Point mutations in a minibinder against a bacterial SIS domain-containing protein

Target, a bacterial SIS domain-containing protein: MTASLEEEMAAHFAMNAEMRARLPDIIAIADAIWQNVCAGGCVYLFGNGGSAAEALHFSGELIGRYKSNRRPLPATCLSADVSALTCIGNDFSFDAVFARQVTALAGPQDIVIAFSTSGRSENIRSGIAAAWAKGAKTVLFTGQNGAEIAKDCSLAFISPHTMTARIQEMHQLAMHLICARLETLVAESENV

Starting minibinder: MTDEEKDEFYERLFRALMFGEGPDTPEETYDAMSRIRNEGDPEDQAAAQRRYRELDEEDRRER

All structures and binding outcomes described here were predicted by computation, and none was measured.

The first mutant carried Phe9→Tyr in binder helix 1. The starting design had no reliable placement on the target, so no contacts could be assigned to Phe9. The mutation gave a predicted gain and made this mutant the running best. The binder now had a defined position, but Tyr9 made no persistent contact with the target, so its contacts did not explain the gain.

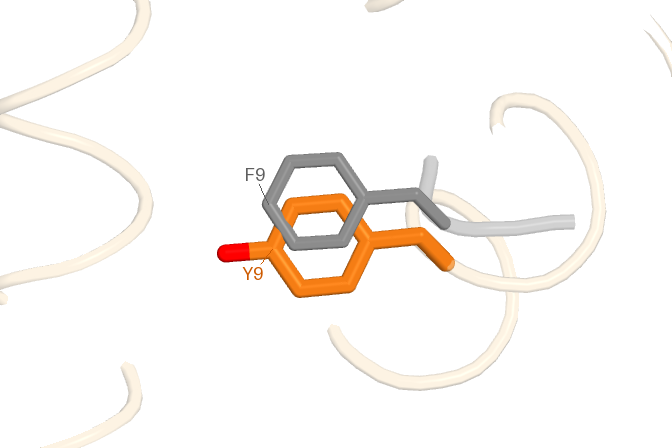
Phe9→Tyr, with the old side chain in gray and the new one in orange; target residues are blue in the close-ups, but none is near enough to appear here. Only one of the repeated predictions is pictured each time, with dashes for its possible hydrogen bonds; the text counts only contacts that most of the models share.

Tyr30→Arg, in helix 2, replaced a ring that lay against target Arg125, Ile149 and Asp152 and hydrogen bonded to that aspartate. It was predicted to be harmful and was dropped. The mutant could not be docked with confidence, perhaps because it gave up the ring's interactions while bringing a positive charge toward target Arg125.

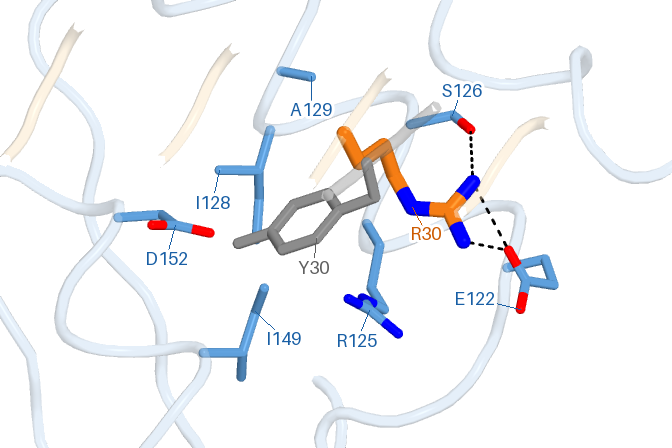
Tyr30→Arg, with target residues including Arg125, Ile149 and Asp152.

In helix 1, Leu17→Phe enlarged a side chain that rested on target Ser126. Predicted affinity was essentially unchanged, and leucine stayed. The phenylalanine reached target Ala99, Ala129 and Ala130 as well as Ser126, and binder Asp31 gained a salt bridge to target Arg125. However, binder Met18 lost its hold on target Ala99 and Arg100, so the gains and losses may have cancelled.

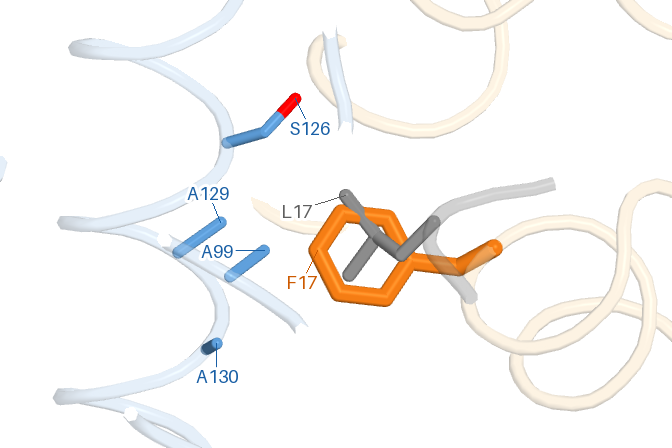
Leu17→Phe among target Ala99, Ser126, Ala129 and Ala130.

Tyr52→Asp, in helix 3, removed a tyrosine that hydrogen bonded to target Thr103 and sat against Thr103, Ala133 and Lys134. The result was a large predicted loss, and the running best stood. No dependable complex emerged. Although aspartate can pair with lysine, it was probably too short and too polar to replace the ring on this surface.

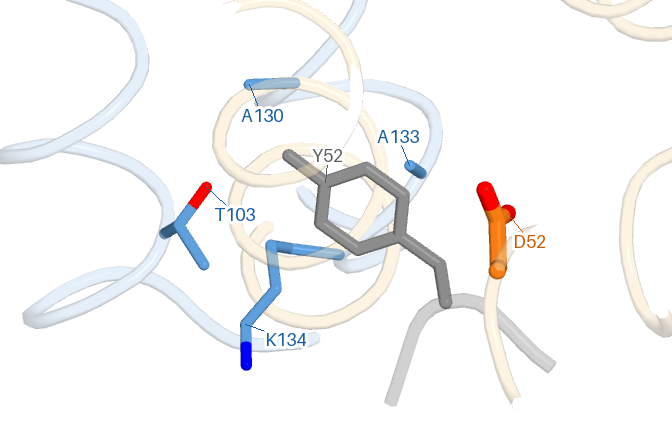
Tyr52→Asp laid onto the earlier design's pose, with target Thr103, Ala130, Ala133 and Lys134.

Leu17→Lys put a charge where the leucine met target Ser126. This mutation was expected to reduce affinity sharply and was not kept. The binder's position became uncertain. The nearby target surface was rich in alanines, which would offer little to repay the cost of stripping water from a charged amine.

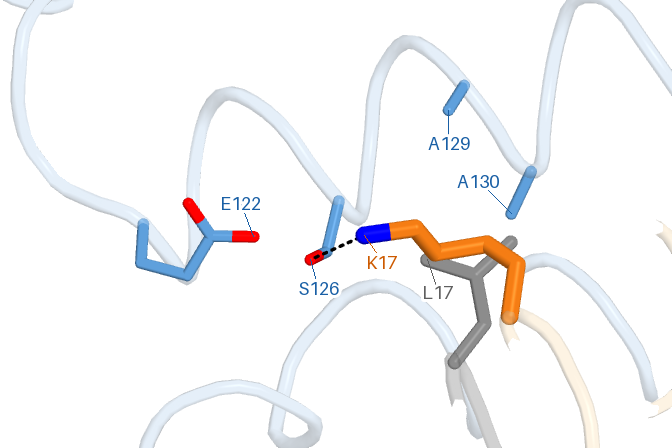
Leu17→Lys near target Glu122, Ser126, Ala129 and Ala130.

Gln45→Met changed a helix 3 residue that leaned on target Trp132. It brought a predicted loss, so glutamine was retained. There was no trustworthy docking to inspect, and since methionine usually sits well against tryptophan, the original contact offered no clear explanation.

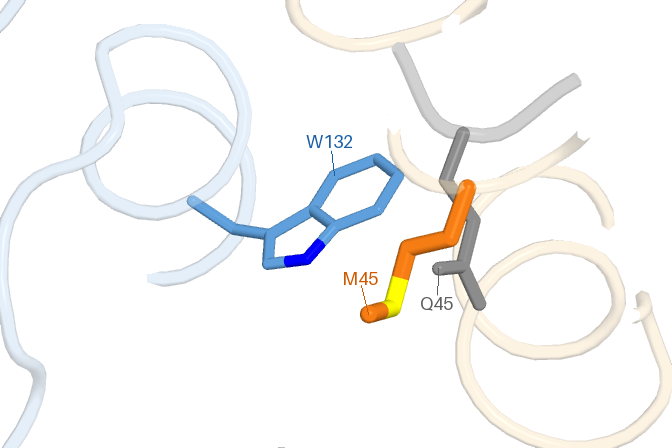
Gln45→Met beside target Trp132.

Asp41→Ser altered a binder loop residue that had no lasting contact with the target. The mutation was predicted to be helpful and joined Tyr9 in the running best. Serine made no lasting contact either, and the only new feature, binder Arg63 approaching the like-charged target Arg100, did not account for a gain. An effect on loop shape or overall charge was possible.

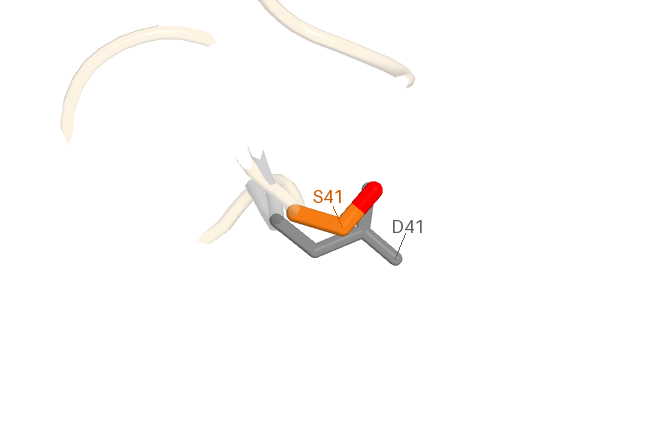
Asp41→Ser, with no target residue close enough to be drawn.

Tyr30→Arg was then made on the Ser41 background, where the tyrosine touched target Arg125, Ala129, Ile149 and Asp152 and hydrogen bonded to Asp152. Here it was predicted to be harmless, with no advantage, and was not adopted. The arginine formed a salt bridge with target Asp95, hydrogen bonded to Ser126 and lay along Glu122 and Arg125. These interactions may have offset the missing ring, repulsion from target Arg125 and the loss of packing by binder Pro26. The same mutation thus fared differently in two backgrounds only one residue apart.

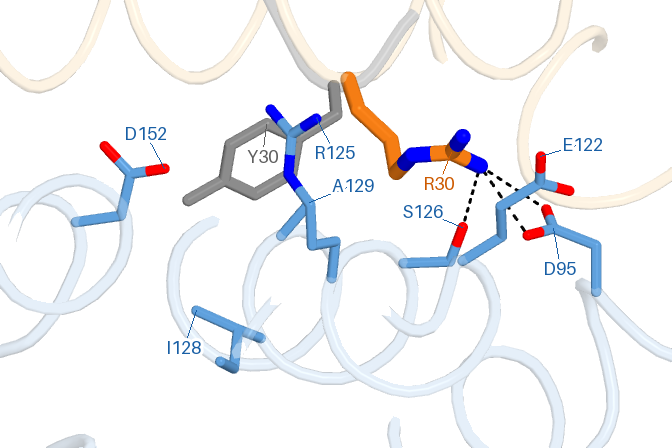
Tyr30→Arg, with target residues including Asp95, Glu122, Arg125 and Ser126.

Gln49→Phe, in helix 3, replaced a glutamine that contacted target Trp132 and Ala133 and hydrogen bonded to the Trp132 backbone. A large predicted loss ruled it out. The mutant had no well-defined binding mode. Phenylalanine could not supply that hydrogen bond, and its rigid ring may also have been too bulky for the site.

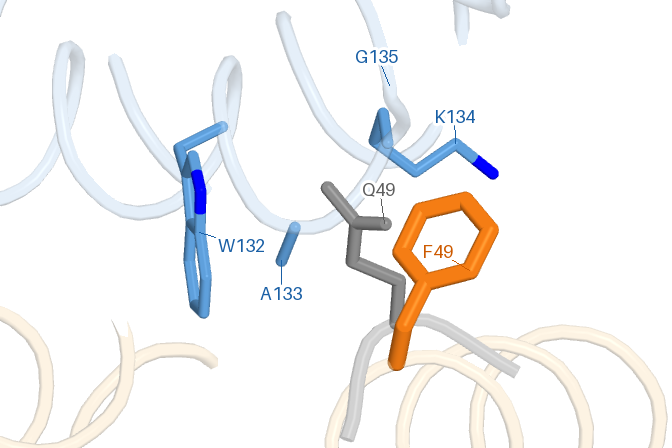
Gln49→Phe beside target Trp132, Ala133, Lys134 and Gly135.

Tyr52→Phe kept the ring that lay against target Thr103, Ala133 and Lys134 but deleted the hydroxyl bonded to Thr103. It was expected to reduce affinity, and tyrosine remained. The phenylalanine rested on target Trp132 and Ala133, leaving Thr103 and Lys134, while binder Met18, Phe19 and Pro26 also lost packing. The hydroxyl probably helped position the ring, and the heavier loss with aspartate suggested that the ring itself mattered too.

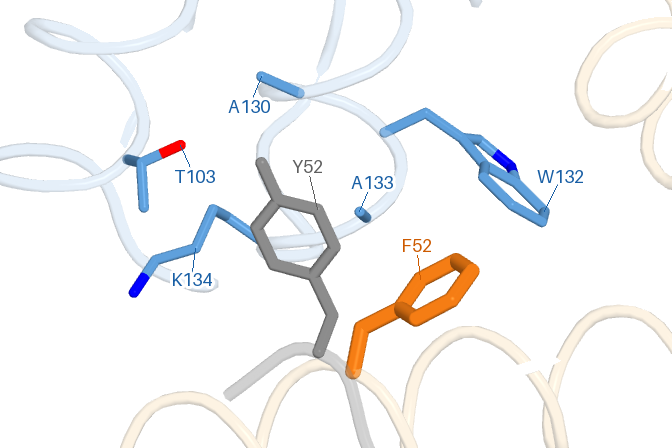
Tyr52→Phe, with target residues including Thr103, Trp132, Ala133 and Lys134.

Arg37→Leu, in helix 2, removed an arginine that lay against target Trp132 and Asp152 and hydrogen bonded to the Asp152 backbone. This was predicted to be harmful and was discarded. Leucine still touched both residues and added target Ile128 and Ala129, but the binder shifted, and its Met18 lost a backbone hydrogen bond to target Arg100. The arginine's own hydrogen bond may have held the binder in register in a way that extra nonpolar contact could not.

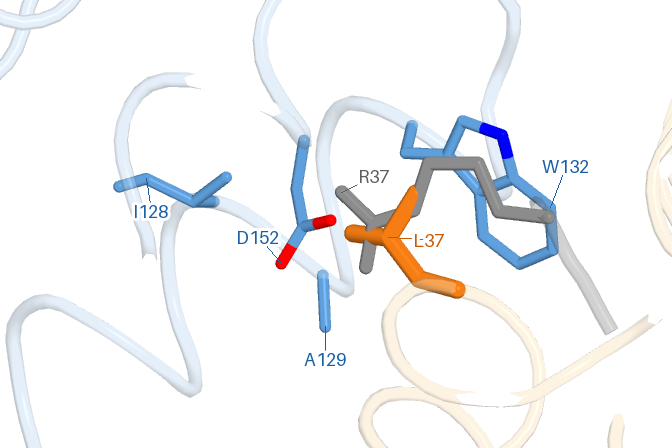
Arg37→Leu among target Ile128, Ala129, Trp132 and Asp152.

Arg53→Ile changed a helix 3 residue that only grazed target Ala133 and Lys134. The prediction was neutral, leaving the running best as it was. Isoleucine brushed the same residues just as lightly, suggesting that this side chain contributed little in that design.

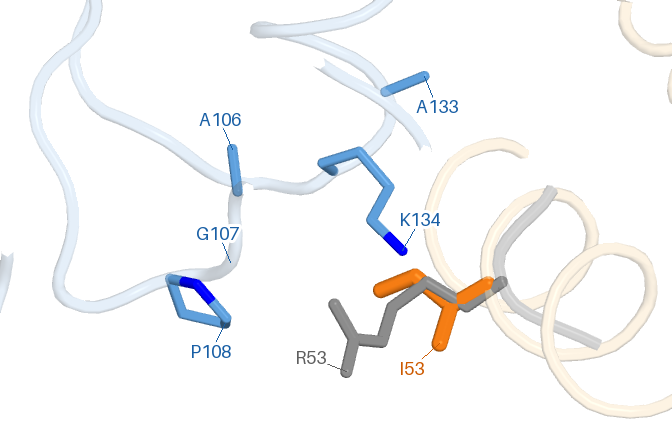
Arg53→Ile, with target residues including Pro108, Ala133 and Lys134.

Leu17→Gly removed the side chain that met target Ser126. It was predicted to be very harmful and was rejected. No convincing placement remained. Glycine would both empty the space that leucine filled and make helix 1 more flexible, and either could have contributed.

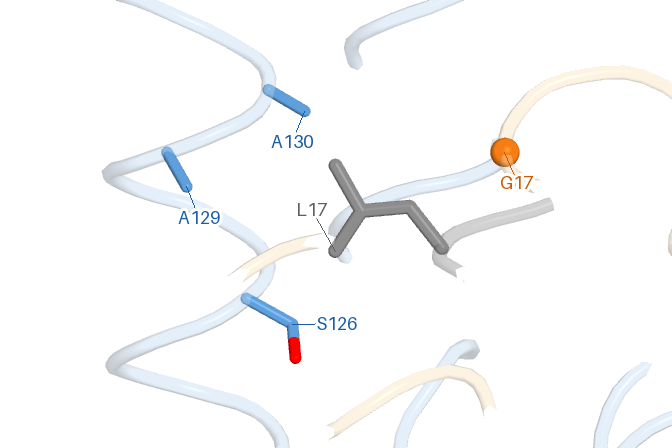
Leu17→Gly facing target Ser126, Ala129 and Ala130.

Ala48→Phe, in helix 3, enlarged a residue that scarcely reached target Trp132. The outcome was a large predicted gain, and Phe48 entered the running best alongside Tyr9 and Ser41. The ring settled against target Trp132 and Ala133. Binder Leu17 also gained target Ala130, while binder Met33 lost contact with the tryptophan. Most likely, phenylalanine covered a nonpolar surface that the alanine methyl had been too small to bury.

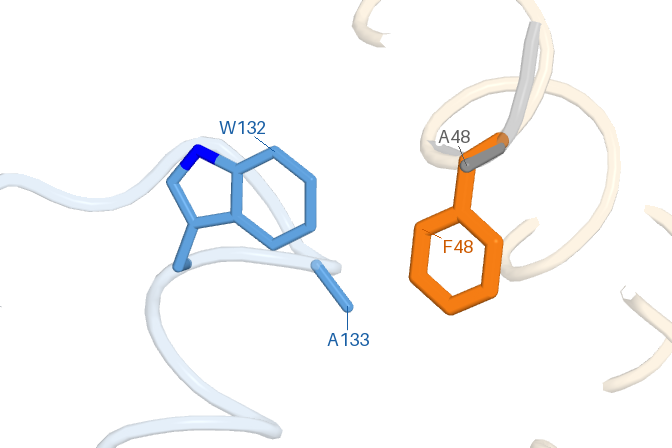
Ala48→Phe beside target Trp132 and Ala133.

Leu17→Val shortened a side chain that now rested on target Ser126 and Ala130. A predicted loss followed, and leucine was kept. Valine only skimmed target Ala96, Ala99 and Ala130, and binder Met18 came away from Ala99. Taken with phenylalanine, lysine and glycine, this suggested that position 17 needed a nonpolar side chain with at least the reach of leucine.

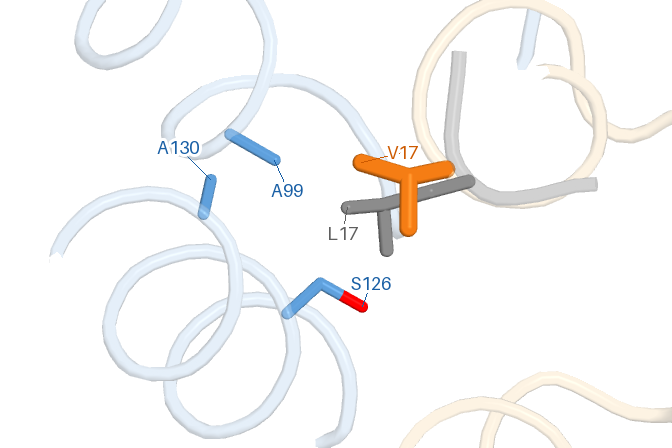
Leu17→Val near target Ala99, Ser126 and Ala130.

Asp31→Val, in helix 2, replaced an aspartate that formed a salt bridge with target Arg125. It was expected to leave affinity about the same and was not carried forward. Valine made no stable contact with the target, so the bridge was apparently worth little, as is common for ion pairs that compete with water.

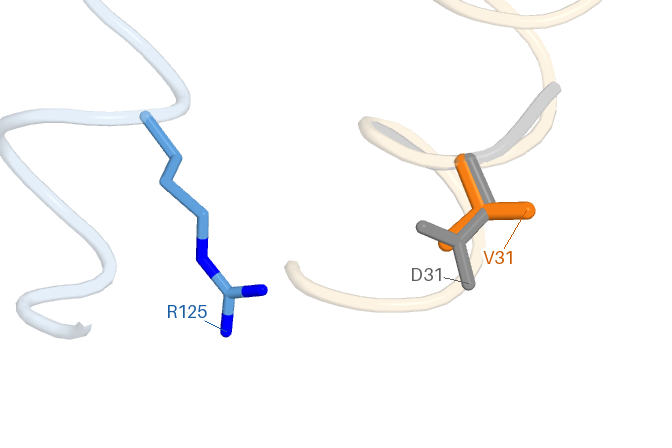
Asp31→Val and target Arg125.

Asp56→Ala, in helix 3, trimmed an aspartate that touched target Thr103 and formed a salt bridge with Lys134. The mutation was expected to enhance affinity and was added to the running best. Alanine made only glancing contact with those residues, while binder Arg53 now packed against target Lys134. Alanine's preference for helices, or relief from partly burying a carboxylate, may have outweighed the lost bridge.

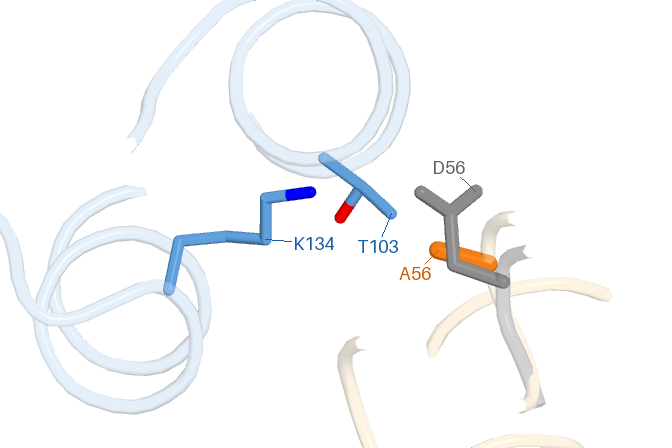
Asp56→Ala beside target Thr103 and Lys134.

The best design overall was Phe9→Tyr/Asp41→Ser/Ala48→Phe/Asp56→Ala, which showed a large predicted gain over the start and a confidently modelled interface.

Its sequence: MTDEEKDEYYERLFRALMFGEGPDTPEETYDAMSRIRNEGSPEDQAAFQRRYRELAEEDRRER

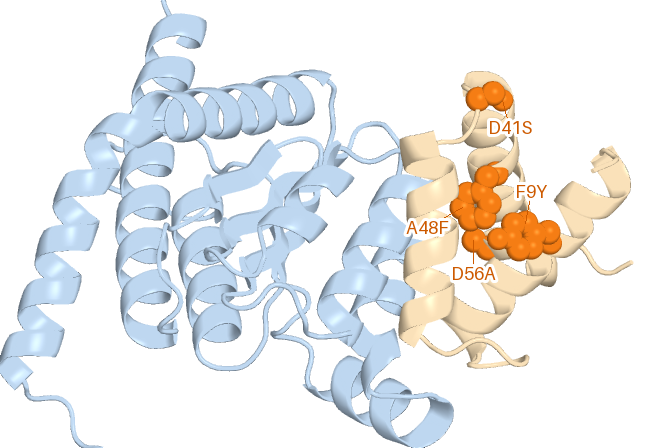
The whole final complex, with the target in pale blue, the binder in pale orange and the side chains that differ from the start as orange spheres.

The predictions favored a binder that covered target Trp132 and Ala133 and secured that packing with hydrogen bonds. On the binder, this meant an aromatic ring at position 48, glutamines at 45 and 49, an arginine at 37 reaching the target Asp152 backbone, and a tyrosine at 52 bonded to target Thr103. Position 17 called for a large nonpolar residue, leucine or phenylalanine, against target Ala99, Ser126 and Ala130. Tyrosine was the safer choice at 30, since arginine matched it in only one background. Binder Met18, Phe19, Ser34 and Asn38 also contacted the target in the final model but were never varied.

The predictions disfavored shrinking or charging position 17 and swapping the polar groups at 37, 45, 49 or 52 for purely nonpolar side chains. They did not depend on the salt bridges from positions 31 and 56, and preferred a small alanine at 56. Away from the interface they favored binder Tyr9 and Ser41, for reasons the contacts did not reveal.